# Fitting a helical minibinder to a PRC-barrel protein

The target was a PRC-barrel domain-containing protein from Gloeobacterales, possibly a single domain of it: MLPAIDPLSFPDAAFVGDVLVVDVRGRHLGDVEGVQIKPARGVRAMLGDPLGRRNKPVESGPDRLTLTVAIDFDAYPGDRRLWVQSPAGDSNQLLLTVML

The starting design was a 90-residue minibinder: SPEEKADRFMELWEEARRQGLSDAEFAERLVAPMRGASREELLENARHWHDIYVVVMRSDDPRLRAARGFMEEFKKAERRLYLEYLRANQ

A model of the two together, with the target as the first chain:
């Protein structure tokens, strides 16, 4: 089954210099193995909390997943699309607007 | 060019300082015309200021380095402007 993310569980915007650690909700998230963000200029998307920005355990299960999005200080303002990847395929795309 | 934009900004900021405007007052002067602007106008404005911000923050020129404090204050004002837009357009 394809992974799916509830768009309401993901933020609308991020700002240059931010590191967001987000617990998204959805379906079929238990075998997610990758995350993509496009355009990638000045931004990175990662599974879990590899930068160690929270003081509690990361979540990974069929209906919850922790993601990290890092916005560099020189990220170009504009819309990004973010999605996760599983052996079954790609999730729906989430909109994230990068602002100054 | 980003360098030309930064030079024009520096002239305006240095003049504002000579006139006795605080960084907060000058930042407000720059953001006030954008209140009520469309999403696309706000993005275009952010891209314009991104060009200036990057030149100022990467420069070793003491003149440009003097404006780094203002650029950080202005970035906060731009963030508030976009958050106000989001709230108004829910």

The binder's third helix lay along the target's F73–P77 loop and reached its strand residues D79 and T97. The fourth helix covered target A13, F15, V16, M99 and L100. Below, residues belong to the binder unless marked as the target's.

Each mutant was built on the best design so far, the baseline, and compared with it. All structures and binding effects here were computed, not measured.

## The contact helices and neighboring helix 2

L43->Q/E78->L/R79->F gave a large predicted loss, with no reliable model of the complex. L43 had rested on target P77, while R79 had touched target F15 and formed a salt bridge with target D18. Either change could have mattered; E78 had only grazed target L100.

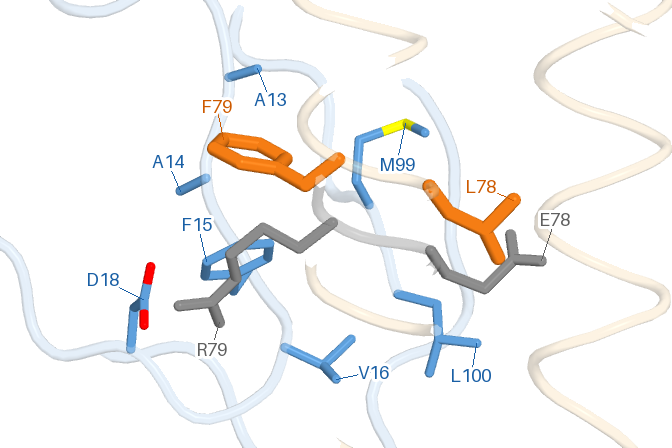
R79->F and E78->L near target F15, D18 and L100, with old side chains gray, new ones orange and target residues blue. The close-ups each come from a single predicted structure, whose polar contacts are dashed; only those that persist from model to model count as bonds in the text.

P33->E/M34->E came out ahead in the prediction and became the baseline. Neither helix 2 position held a steady target contact before or after, and K75 stopped leaning on target V16, so the contacts do not explain the gain.

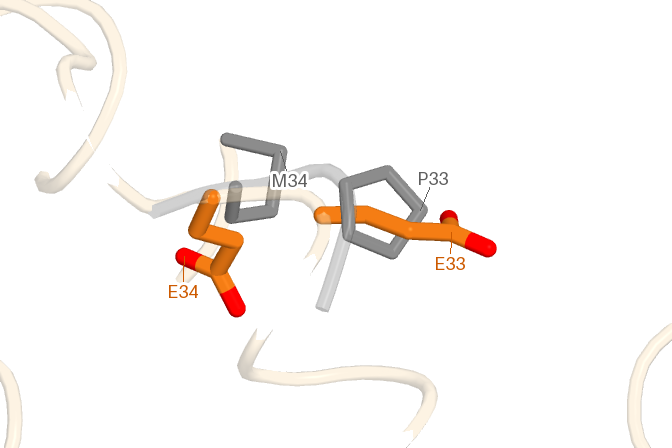
P33->E and M34->E, with no target residue close enough to draw.

With R39->Y/R58->K/L86->Q, computed binding went down. Y39 replaced the salt bridge to target D79 with a hydrogen bond, and K58 gave up the salt bridge to target D74 to lie against target F73. A new hydrogen bond from Q86 to target D12 apparently could not repay the lost charge pairs.

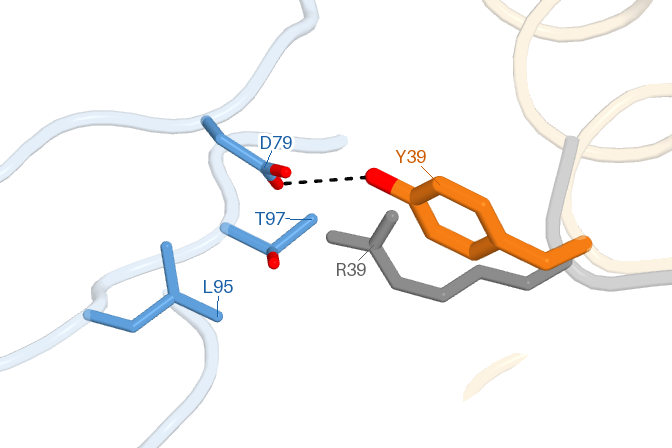
R39->Y beside target D79, L95 and T97.

Predicted affinity decreased sharply for R47->I/R79->L, which could not be placed with confidence. R47 had lain against target Y76 and P77 and hydrogen-bonded to the latter's backbone, a bond that an isoleucine side chain cannot make. Leucine likewise cannot pair with target D18.

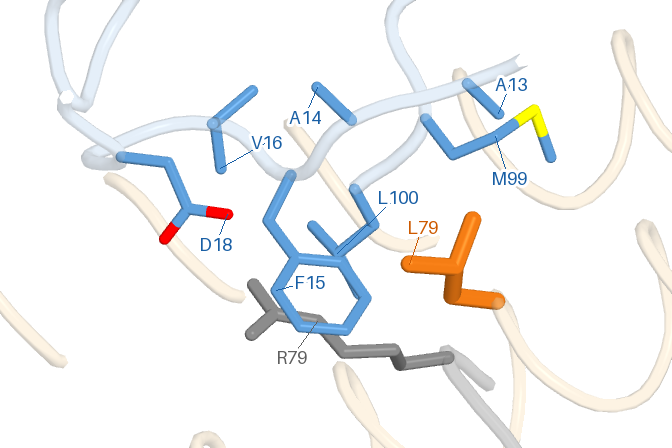
R79->L near target F15, V16 and D18.

## The target's loop and C-terminal leucine

H50->W/Y53->F/R79->T brought a predicted gain, and all three swaps were carried forward. W50 kept the hydrogen bond to the backbone of target A75 and now also pressed against that residue. F53 added target L100 to its contact with target F73, while L43 and M57 picked up loop contacts. Fuller coverage of this surface may have helped.

T79 stayed on target F15 and hydrogen-bonded to the backbone of target L100, so the salt bridge to target D18 appeared dispensable.

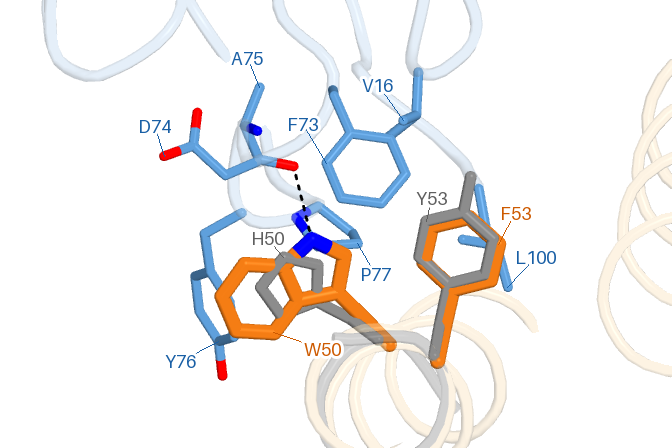
H50->W and Y53->F against target F73–P77 and L100.

W50->Y/T79->R left predicted affinity about level, and the baseline stood. Y50 covered the same loop residues, its hydrogen bond moving to the backbone of target D74. R79 bonded to the backbones of target V16 and L100, while K75 lost its bond to target V16 and F53 left target F73. These exchanges may have balanced out.

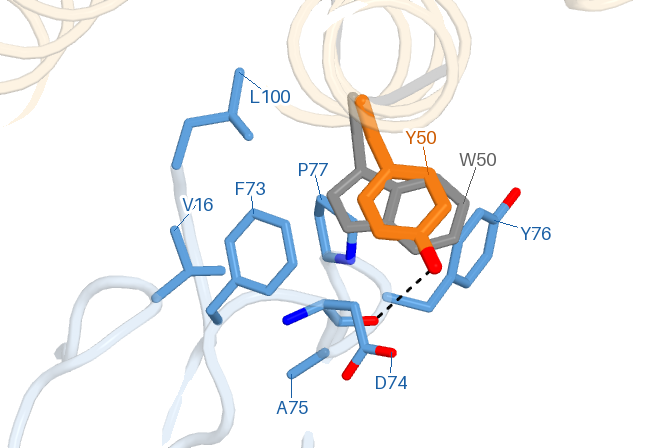
W50->Y beside target D74, A75, Y76 and P77.

R47->L/W49->K/M57->Q was expected to reduce affinity greatly, and no dependable pose emerged. It removed the arginine that gripped target Y76 and P77 and put a polar group where M57 had met target F73. W49 had only brushed target L100, though it might have supported the binder's fold.

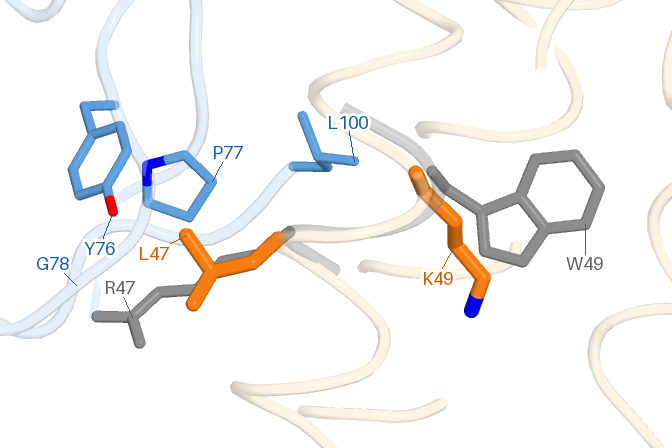
R47->L and W49->K near target Y76, P77 and L100.

Computed binding fell steeply with W50->V/Y82->I, leaving the binder's placement uncertain. W50 had spanned target D74 through P77, and Y82 had covered target A13, F15 and M99. Short, branched side chains probably could not replace such broad rings.

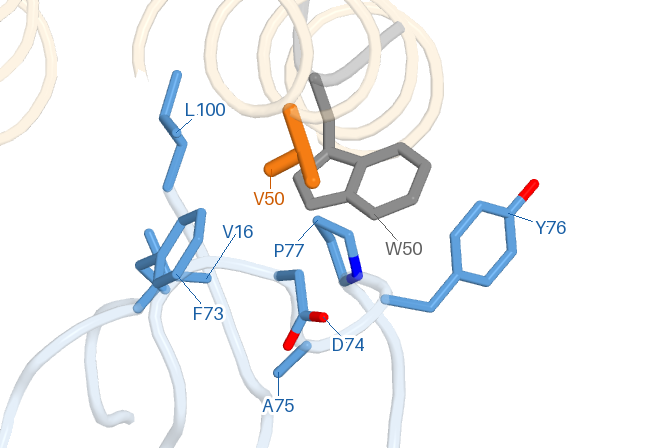
W50->V facing the target's F73–P77 loop.

L42->I/F53->V/F74->R came out far behind in the prediction. V53 kept target L100 but no longer reached target F73. R74 traded nonpolar contact with target L100 for a hydrogen bond to its backbone, while position 42 still only grazed target M99. Losing the two rings plausibly weakened a hydrophobic patch.

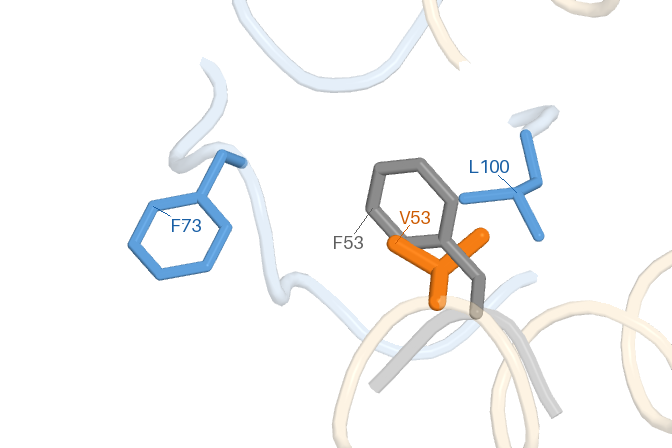
F53->V with target F73 and L100.

## The strands and the edges of the site

A large predicted loss followed L43->Y/A46->L/Y82->W, with no trustworthy bound structure. L43 and A46 had both sat against target P77, and Y82 against the strands. Every swap added bulk, which suggests crowding without showing where.

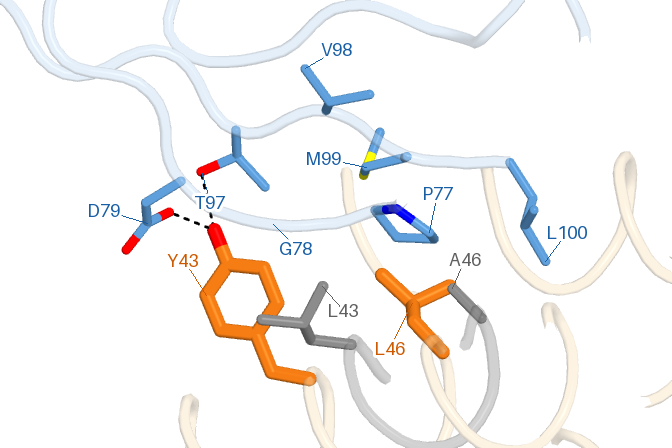
L43->Y and A46->L near target P77, G78 and M99.

For R47->I/K75->M/Y82->M, predicted affinity dropped far below the baseline and the pose was unresolved. R47 and K75 had hydrogen-bonded to the backbones of target P77 and V16, respectively. Their replacements have no side-chain donor, and M82 offers no flat ring for target F15; any of these could have contributed.

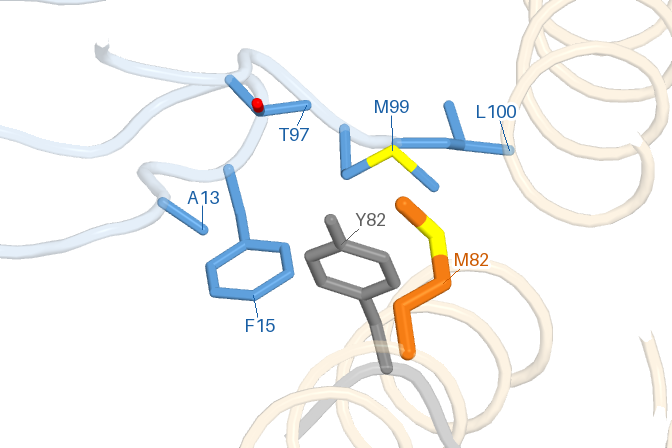
Y82->M, laid onto the earlier design's pose, near target A13, F15 and M99.

F74->Y/L83->I/L86->F sent computed binding down sharply. Y74 lost steady contact with target L100, as did I83 with target F15, and position 86 shifted from target D12 to target T97. L43 and F53 also lost loop contacts, so changes on helix 4 may have disturbed the seating of both helices.

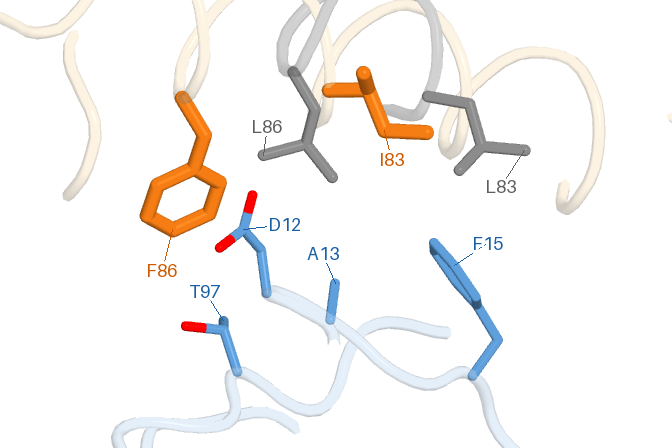
L86->F and L83->I near target D12, F15 and T97.

L43->M/R58->E/Y82->F came out behind in the prediction. M43 and F82 kept the old contacts and added target M99 and T97, respectively. E58, however, lost the salt bridge to target D74, whose charge it now shared, and L86 left target D12. The charge reversal is a plausible cause, though it was not tested alone.

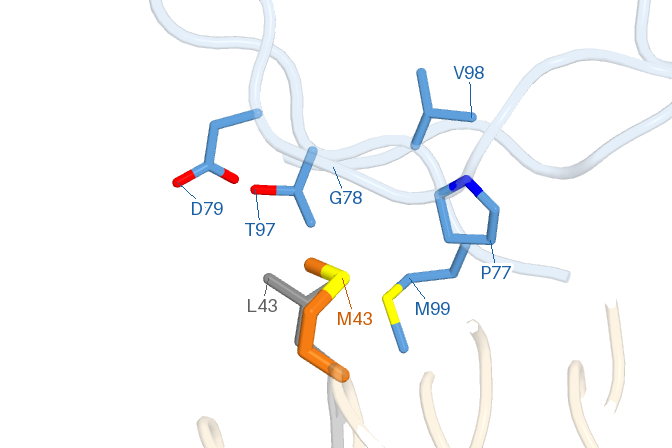
L43->M beside target P77, G78 and M99.

A46->Q/R58->K produced a large predicted loss and no convincing pose. Glutamine may have been too big or too polar for alanine's place against target P77. K58 had failed to hold target D74 in an earlier mutant, but that one still docked, which casts suspicion on position 46.

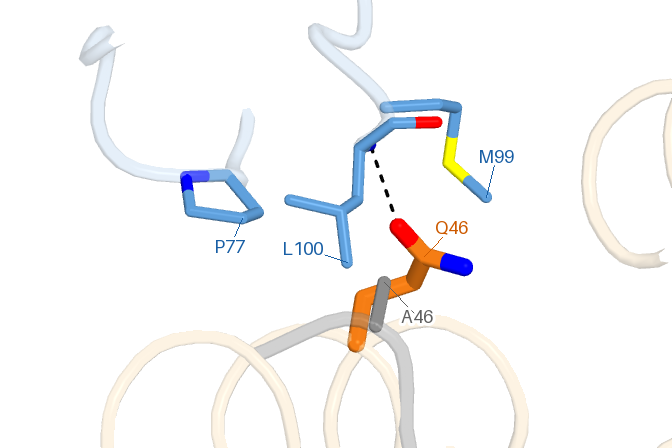
A46->Q near target P77, M99 and L100.

## Along helix 3 and beyond

Predicted affinity increased with F9->Q/W50->H/E78->D, which became the baseline. The restored histidine gave up tryptophan's packing against target A75 and Y76, but hydrogen-bonded to the backbones of both target F73 and A75 and touched target L100. A compact polar ring may suit this exposed backbone. Q9 made no steady target contact and D78 only skimmed target L100, yet either could have helped indirectly.

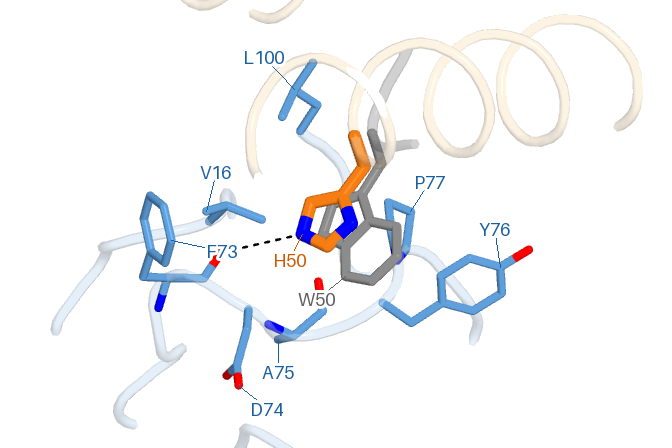
W50->H beside target F73–P77 and L100.

R39->K/L43->W/Y82->V was expected to reduce affinity severely, and gave no reliable complex. R39 had linked target D79 and T97, which the shorter lysine may struggle to do. Tryptophan added bulk where L43 had met target P77 and G78, and valine removed the ring lying over the strands.

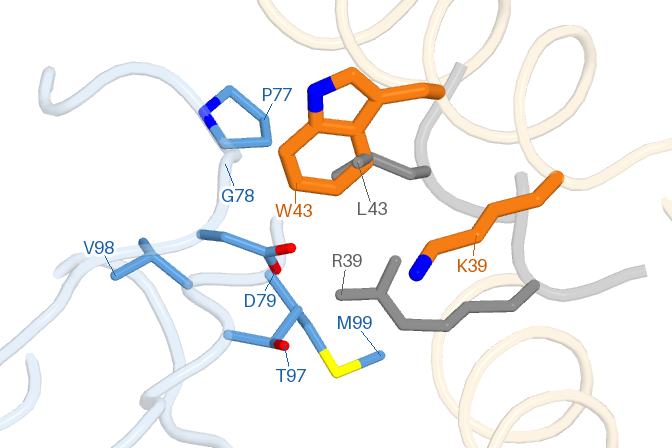
L43->W and R39->K near target P77, G78, D79 and T97.

## What this target wants from a binder

The best design overall was: SPEEKADRQMELWEEARRQGLSDAEFAERLVAEERGASREELLENARHWHDIFVVVMRSDDPRLRAARGFMEEFKKADTRLYLEYLRANQ

It carried F9->Q/P33->E/M34->E/Y53->F/E78->D/R79->T and showed a large predicted gain over the start, with a confidently modelled interface.

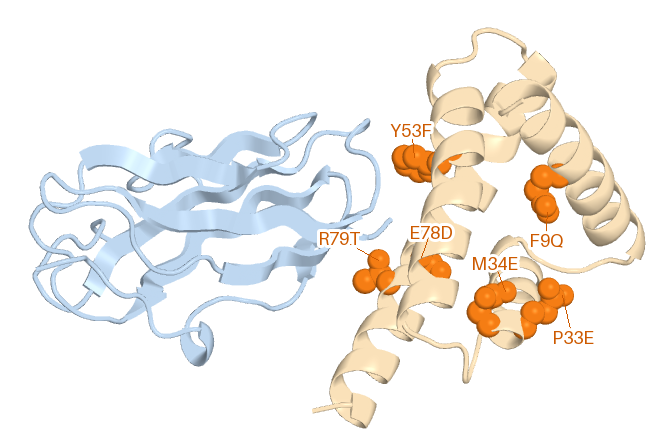
The whole final complex, target pale blue and binder pale orange, with side chains that differ from the start as orange spheres.

Because swaps always came in groups, each position's preference is an inference. On helix 3, the predictions favor arginines at 39 and 58 to pair with target D79 and D74, and at 47 to reach the backbone of target P77. Around that proline they favor leucine at 43 and a small alanine at 46. Position 50 suits a ring that can hydrogen-bond to the loop backbone (histidine, tryptophan or tyrosine), with F53 and M57 covering target F73.

On helix 4, they favor F74 against target L100, K75 at target V16, and Y82 and L83 over target F15. Position 79 suits threonine or arginine, both able to donate hydrogen bonds.

The predictions argue against added bulk at 43 or 46, replacing the three helix 3 arginines, a purely hydrophobic residue at 79, and stripping the rings from 50, 53, 74 or 82.